The target was a PilZ domain protein from Pseudooctadecabacter.

Target sequence: MSGRAPRFPANFDVVLRKGPEMYPSTICNISVGGACLIGVDDFSKGETMTVDYAFGQTRATVTWKTGKMAGVKFDDKLSDSGLQFIRASQSYAS

Starting antibody Fv, with heavy and light chains each numbered sequentially: VH: QVQLQQSGAELVRPGTSVKISCKASGYNFELKNTGWVKQRPGHGLEWIGDILPAIDRTNYNEKFKGKATLTADTSSSTAYMQLSSLTSEDSAVYFCATVLNGKYYWGQGTTLTVSS VL: DIQMTQSSSSFSVSLGDRTTITCKASEDISKNLAWFQQKPGNAPRLLISGASILQTGVPSRFSGSGSGKDYTLSITSLQTEDVATYYCQQFYNTPFTFGGGTKLEIK

Here is the predicted structure of the unmutated complex.
Amino acid sequence: MSGRAPRFPANFDVVLRKGPEMYPSTICNISVGGACLIGVDDFSKGETMTVDYAFGQTRATVTWKTGKMAGVKFDDKLSDSGLQFIRASQSYAS
Amino acid sequence: QVQLQQSGAELVRPGTSVKISCKASGYNFELKNTGWVKQRPGHGLEWIGDILPAIDRTNYNEKFKGKATLTADTSSSTAYMQLSSLTSEDSAVYFCATVLNGKYYWGQGTTLTVSS
Amino acid sequence: DIQMTQSSSSFSVSLGDRTTITCKASEDISKNLAWFQQKPGNAPRLLISGASILQTGVPSRFSGSGSGKDYTLSITSLQTEDVATYYCQQFYNTPFTFGGGTKLEIK
Repeated sequence: MSGRAPRFPANFDVVLRKGPEMYPSTICNISVGGACLIGVDDFSKGETMTVDYAFGQTRATVTWKTGKMAGVKFDDKLSDSGLQFIRASQSYAS
Repeated sequence: QVQLQQSGAELVRPGTSVKISCKASGYNFELKNTGWVKQRPGHGLEWIGDILPAIDRTNYNEKFKGKATLTADTSSSTAYMQLSSLTSEDSAVYFCATVLNGKYYWGQGTTLTVSS
Repeated sequence: DIQMTQSSSSFSVSLGDRTTITCKASEDISKNLAWFQQKPGNAPRLLISGASILQTGVPSRFSGSGSGKDYTLSITSLQTEDVATYYCQQFYNTPFTFGGGTKLEIK
């Protein structure tokens, strides 16, 4: 049966790109395969974006959206070290 | 009405620096990123980078790191690009641009001529 | 960096004819492509976003298509005001690279 990679709590500020437009956002949970994002009013289900997480960027697709939150699936899985960095990091400005 | 107004043409000597301005009006400048593009005759268009003032985020094409410095002044709604250590290869038209809900708005361009 | 190639640097085309301009990316850009028109002395003008989404105020004789690495801009029934240089630009990953441009002329 299909299993999903574990999801972990996070508080990590990122920039989302829709084409050339930048949108500040925050990761509220994370796995190697996806994330939950806050501040995604400008994105709809099925839209693609670039998630820029400071040490890299990846393409993602909105899989669900509820209120001010959205789930995204990454095109390429994060490395384990990238996942641990996001998990350990906190944005005190957010 | 959305408008980007760039500073005038510059004629400068090699080895100097220049700062090009891009004044925005008609939208919330602080919350929207401003991009910069170089156009040399016969060399097409090159994306230099962009800046989002609200979070002081800059992104550079690696080719222009050390050459271009992007800044913004939210009180005057003005983006700036400084070009340093100028050579003849920096002679070009430079554009600023922004995208608002999928629509592109361009400055009129600033011609830079680097001449000895 | 993602390389964007427009294989033709210029075309001469008769009024009223159909023409196509091609743009090839060095990797799959998943329709993250825009087409711009630029006339001498002016800034570029957006025609097509998302590979195929026609922008408001752009004549319906313009259309875009493609996926993966291969994209086209089509102009049916060419008009005199369509004389310009046409650029593609990818927005898949930074740096957001442009094609070399295709200059369209009337024969």

Nothing was measured in a lab: every structure was modelled, and every effect was called from those predictions.

The first design carried heavy p.Val99Leu in CDR-H3, and predicted binding was far weaker than for the starting reference. Val99 had rested against target Pro20 and Glu21, whereas leucine left no reliable bound pose. This spot probably required a close fit that leucine, longer and differently branched, could not supply.

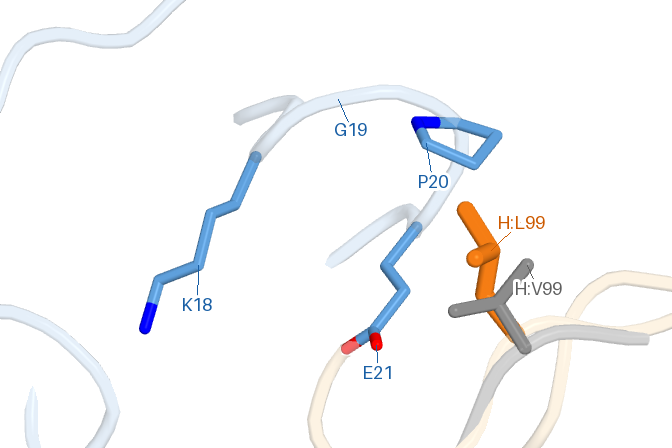
Heavy p.Val99Leu overlaid on the reference pose near target Pro20 and Glu21, with the old side chain gray, the new one orange and target residues blue. These views use one predicted model apiece and draw its polar contacts as dashes; a bond that most other predictions lack is treated as absent in the text.

Combining heavy p.Asn33Phe, heavy p.Gly102Ile and light p.Phe96Met had a strongly negative predicted effect. In the reference, heavy Asn33 hydrogen-bonded to the backbone of target Pro20 and Met22, the heavy Gly102 backbone bonded to target Glu21, and light Phe96 lay against target Arg17. The new complex could not be placed with confidence, and this design alone could not apportion the loss.

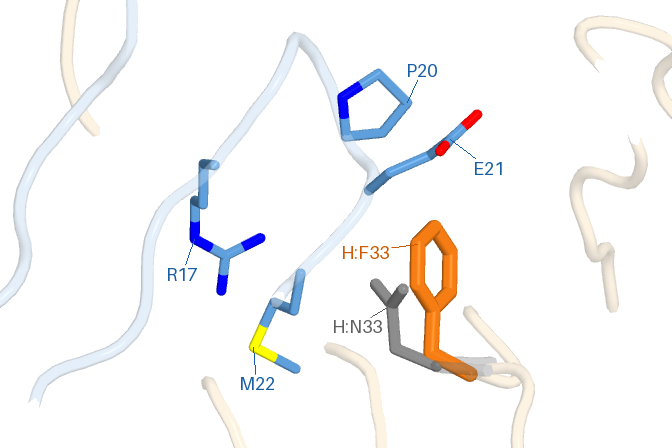
Heavy p.Asn33Phe overlaid on the reference pose, with target Arg17, Pro20, Glu21 and Met22.

With heavy p.Asn101Leu in CDR-H3, predicted binding fell sharply. Asn101 had bonded to target Glu21 through its backbone, which leucine could in principle also do, yet no convincing pose emerged. The contacts did not explain this, though asparagine may have supported the loop's shape.

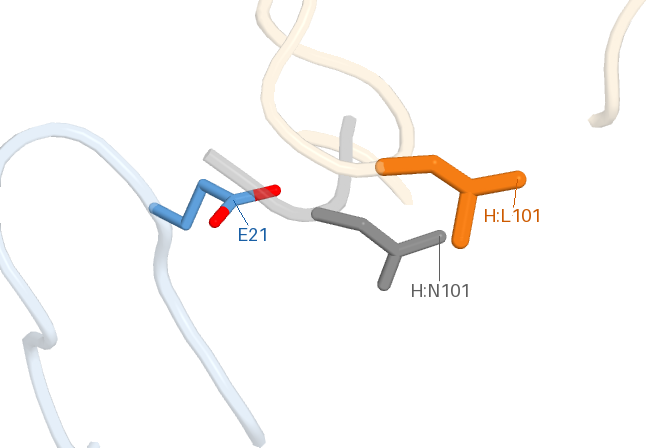
Heavy p.Asn101Leu beside target Glu21.

Heavy p.Val99Thr also made predicted binding much weaker, leaving the pose uncertain. Threonine nearly matches valine in shape but swaps a methyl for a hydroxyl. Together with the leucine result, this suggested that the contact with target Pro20 and Glu21 needed a side chain both compact and nonpolar.

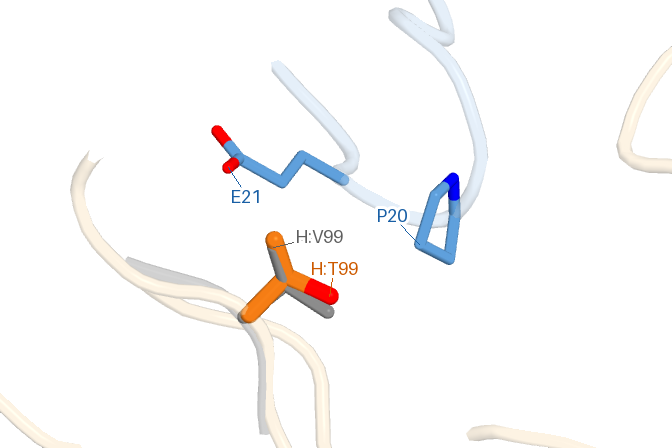
Heavy p.Val99Thr overlaid on the reference pose, with target Pro20 and Glu21.

For heavy p.Arg57Ala, heavy p.Leu100Tyr and light p.Asn93Ser together, the predicted effect was strongly negative, with no dependable complex. Heavy Arg57 in CDR-H2 had lain against target Val15 and formed a salt bridge with target Asp52, while the other two residues only grazed the target. Losing that charge pair was a plausible cause, but none of the replacements was isolated.

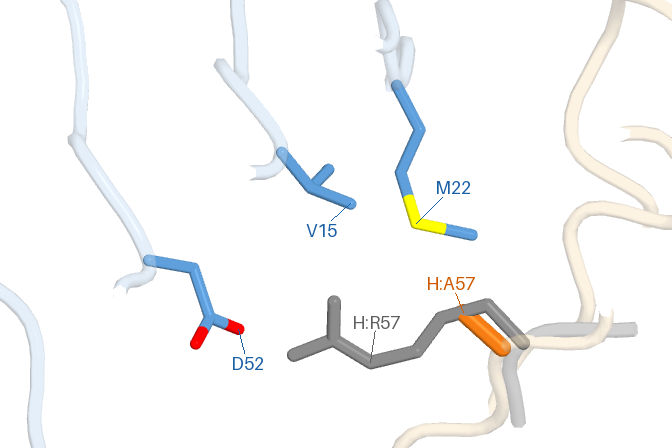
Heavy p.Arg57Ala overlaid on the reference pose, with target Val15, Met22 and Asp52.

Heavy p.Asn33Arg in CDR-H1 gave far weaker predicted binding. The short asparagine amide had bonded to the backbone of target Pro20 and Met22, and the arginine design had no settled pose. Arginine can donate hydrogen bonds too, but was probably too long for such close quarters, and would have brought its charge near target Arg17.

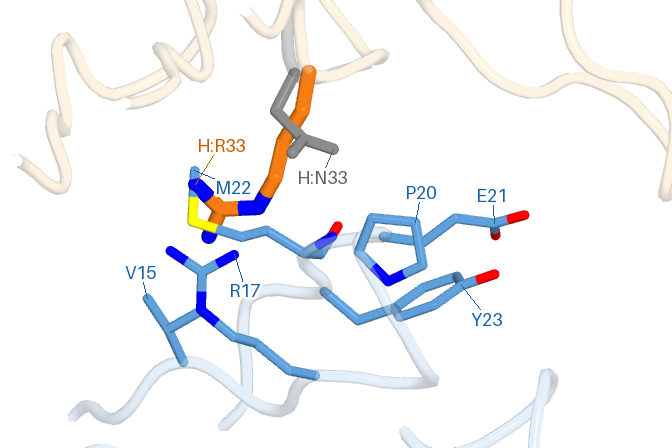
Heavy p.Asn33Arg overlaid on the reference pose, with target Arg17 and Pro20 through Tyr23.

In CDR-L3, light p.Tyr92Arg had a large negative predicted effect. Tyr92 had made a backbone hydrogen bond to target Thr50 and leaned on target Arg59, and no trustworthy pose remained after the replacement. An aromatic ring suits an arginine neighbor, whereas a second positive charge may have repelled it.

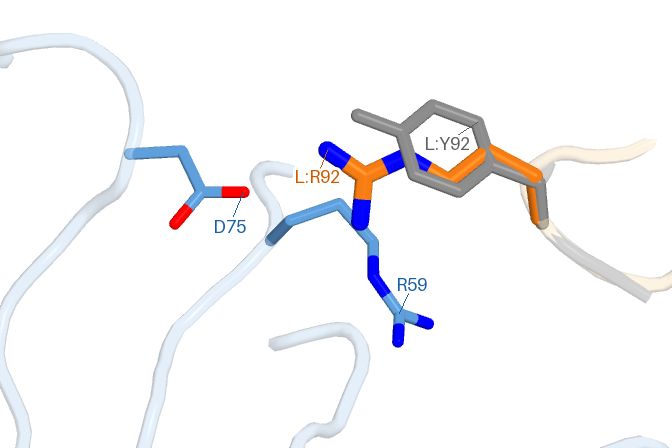
Light p.Tyr92Arg overlaid on the reference pose, with target Arg59 and Asp75.

Predicted binding was likewise much weaker with heavy p.Tyr104Arg in CDR-H3. The tyrosine had covered target Pro20, and the arginine design could not be positioned reliably. Proline sits well against aromatic rings, so a flexible, charged side chain was probably a poor substitute.

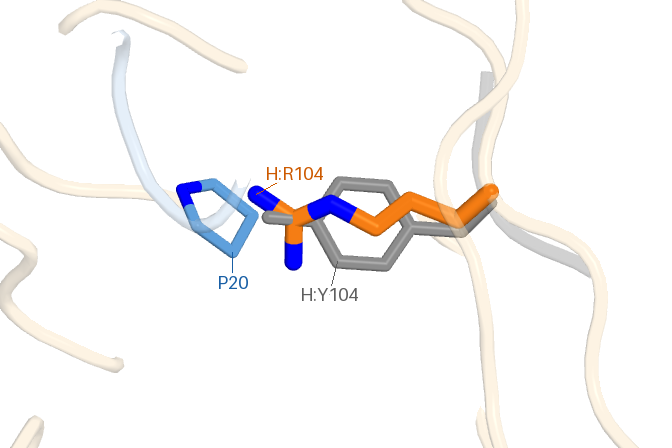
Heavy p.Tyr104Arg overlaid on the reference pose, with target Pro20.

Heavy p.Leu31Arg in CDR-H1 strengthened predicted binding, and this design became the reference. Leu31 had made no consistent contact with the target, and arginine only brushed target Pro24. So light a touch hardly explained the gain, although a charged residue may have suited this peripheral position better than a greasy one.

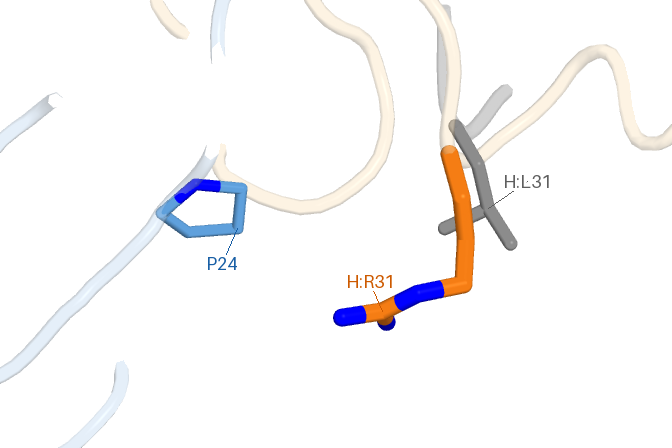
Heavy p.Leu31Arg beside target Pro24.

Against the new reference, heavy p.Arg57Lys was essentially neutral for predicted binding and was not adopted. Lysine kept both the contact with target Val15 and the salt bridge to target Asp52. A long side chain with a positive tip appeared sufficient here.

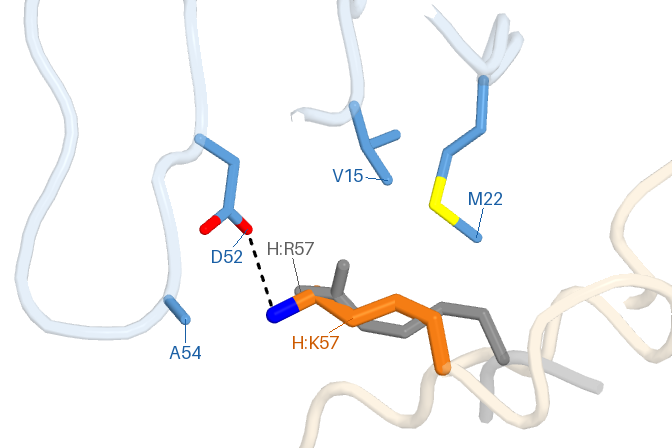
Heavy p.Arg57Lys with target Val15, Met22, Asp52 and Ala54.

The predicted effect of heavy p.Leu52Trp in CDR-H2 was strongly negative. Leucine had nestled against target Met22 and Pro24, but tryptophan yielded no credible pose. Both are hydrophobic, so the bulky, rigid indole probably exceeded the room along this target strand.

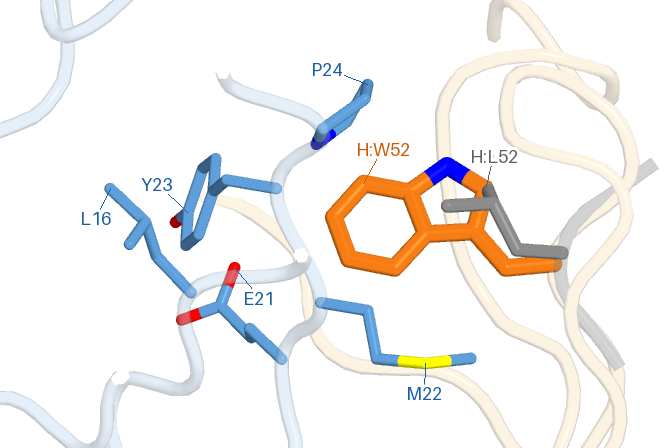
Heavy p.Leu52Trp overlaid on the reference pose, with target Leu16 and Glu21 through Pro24.

Nearby, heavy p.Ile55Asn weakened predicted binding severely. Ile55 had made a nonpolar contact with target Pro24, and with asparagine the pose became doubtful. A proline ring offers an amide side chain no hydrogen-bond partner, which suggested that this patch preferred hydrocarbon.

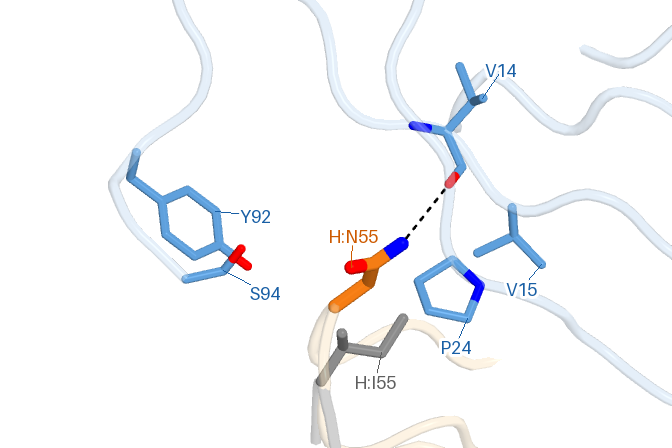
Heavy p.Ile55Asn with target residues including Val14, Val15 and Pro24.

On its own, heavy p.Gly102Ile produced far weaker predicted binding. The backbone bond from Gly102 to target Glu21 gave way to an unresolved complex. Glycine permits close approach and backbone angles that isoleucine resists, and CDR-H3 may have needed either. This replacement could therefore have sufficed to cause the earlier loss in combination, without clearing its two companions.

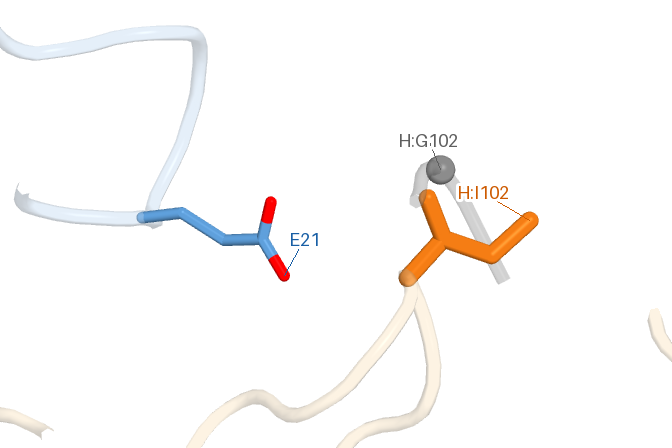
Heavy p.Gly102Ile beside target Glu21.

With heavy p.Ile55Val, the predicted effect was positive, and the design took over as the reference, retaining heavy Arg31. Where isoleucine had pressed on target Pro24, valine lightly touched both Pro24 and Val15. Unlike asparagine, it kept the position nonpolar, and its smaller size may have let CDR-H2 settle more comfortably, though the contacts alone did not establish why it helped.

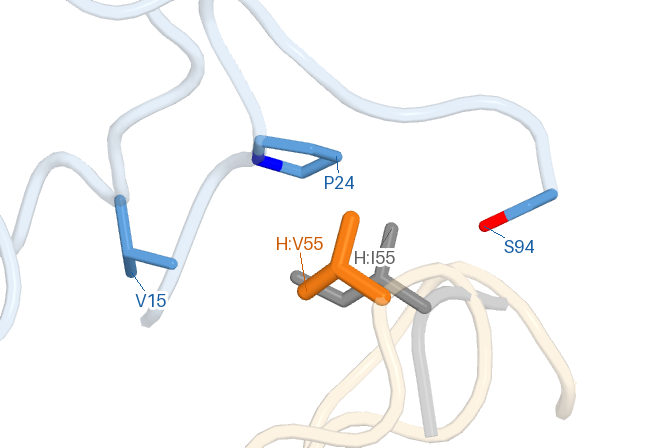
Heavy p.Ile55Val with target Val15, Pro24 and Ser94.

A design joining heavy p.Arg57Lys, light p.Phe91Asp and light p.Thr94Leu showed stronger predicted binding, and all three replacements passed into the reference. Heavy Lys57 preserved the contacts with target Val15 and Asp52. In CDR-L3, Asp91 lay against target Gly19 and Pro20 as phenylalanine had, while Leu94 rested on target Arg17, which threonine had only skimmed. Heavy Tyr104 also regained its contact with target Pro20, and light Phe96 reached target Gly19.

Since the lysine had been neutral alone in an earlier reference, the light replacements were the likelier source of the gain, but they were never separated. Leucine may have suited the hydrocarbon stem of target Arg17, and the smaller aspartate may have let the target loop sit closer.

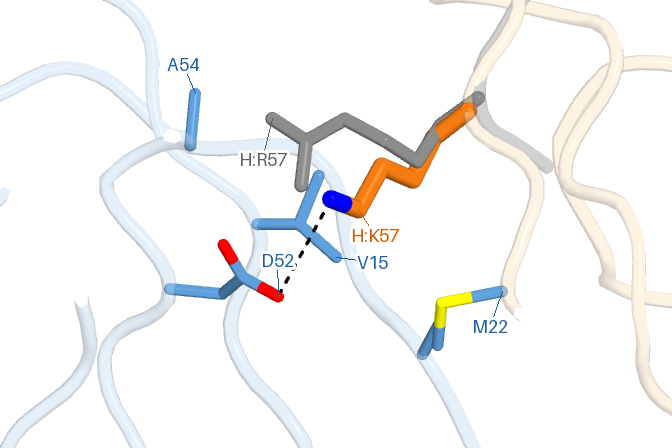
Heavy p.Arg57Lys, one of this design's replacements, with target Val15, Met22, Asp52 and Ala54.

Heavy p.Asn33Ser left predicted binding about the same, so asparagine stayed. Serine kept the hydrogen bond to the target Pro20 backbone and still touched Met22, but lost the bond to Met22 and the contact with Glu21. Heavy Val55 meanwhile settled onto target Pro24, perhaps compensating. Set beside arginine, serine suggested that being small and polar mattered more than making both bonds.

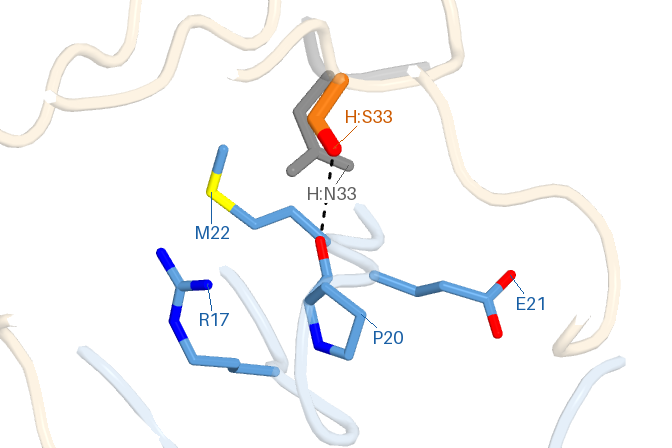
Heavy p.Asn33Ser with target Arg17, Pro20, Glu21 and Met22.

The best design overall carried heavy p.Leu31Arg, p.Ile55Val and p.Arg57Lys with light p.Phe91Asp and p.Thr94Leu. Its modelled interface was confident, and its predicted binding was far stronger than at the start.

Final sequence: VH: QVQLQQSGAELVRPGTSVKISCKASGYNFERKNTGWVKQRPGHGLEWIGDILPAVDKTNYNEKFKGKATLTADTSSSTAYMQLSSLTSEDSAVYFCATVLNGKYYWGQGTTLTVSS VL: DIQMTQSSSSFSVSLGDRTTITCKASEDISKNLAWFQQKPGNAPRLLISGASILQTGVPSRFSGSGSGKDYTLSITSLQTEDVATYYCQQDYNLPFTFGGGTKLEIK

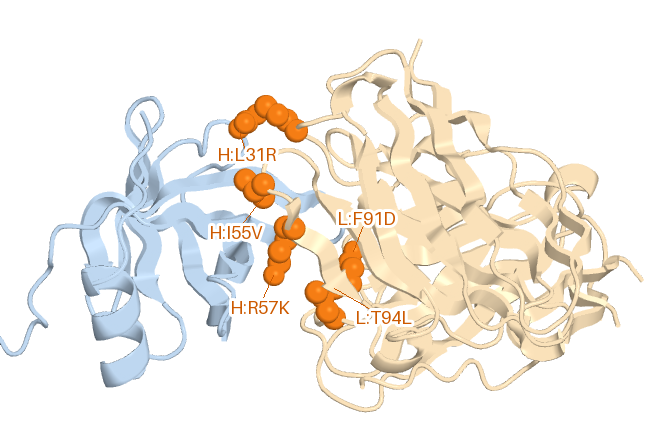
The final complex, with the target pale blue, the binder pale orange and side chains that differ from the start as orange spheres.

Overall, the predictions favored a close fit around the target's Gly19–Pro20 loop and the following strand through Pro24. That meant a small polar residue at heavy 33, compact nonpolar valine at heavy 99, asparagine and glycine at heavy 101 and 102 for backbone bonds to target Glu21, and an aromatic ring at heavy 104. Target Val15, Met22 and Pro24 were best served by modest hydrophobic side chains, leucine at heavy 52 and valine at heavy 55, with arginine preferred to leucine at the peripheral heavy 31.

Around that core, the favored design paired a long positive side chain at heavy 57 with target Asp52, and light Tyr92 and Asn93 with target Arg59. Target Arg17 met heavy Asp50, which was never varied, and the nonpolar light Leu94 and Phe96, while light Asp91 lay beside the target loop. The predictions argued against extra bulk at heavy 33, 52, 99 and 102, polar side chains at heavy 55 and 99, leucine at heavy 101, and arginine in place of the tyrosines at heavy 104 and light 92.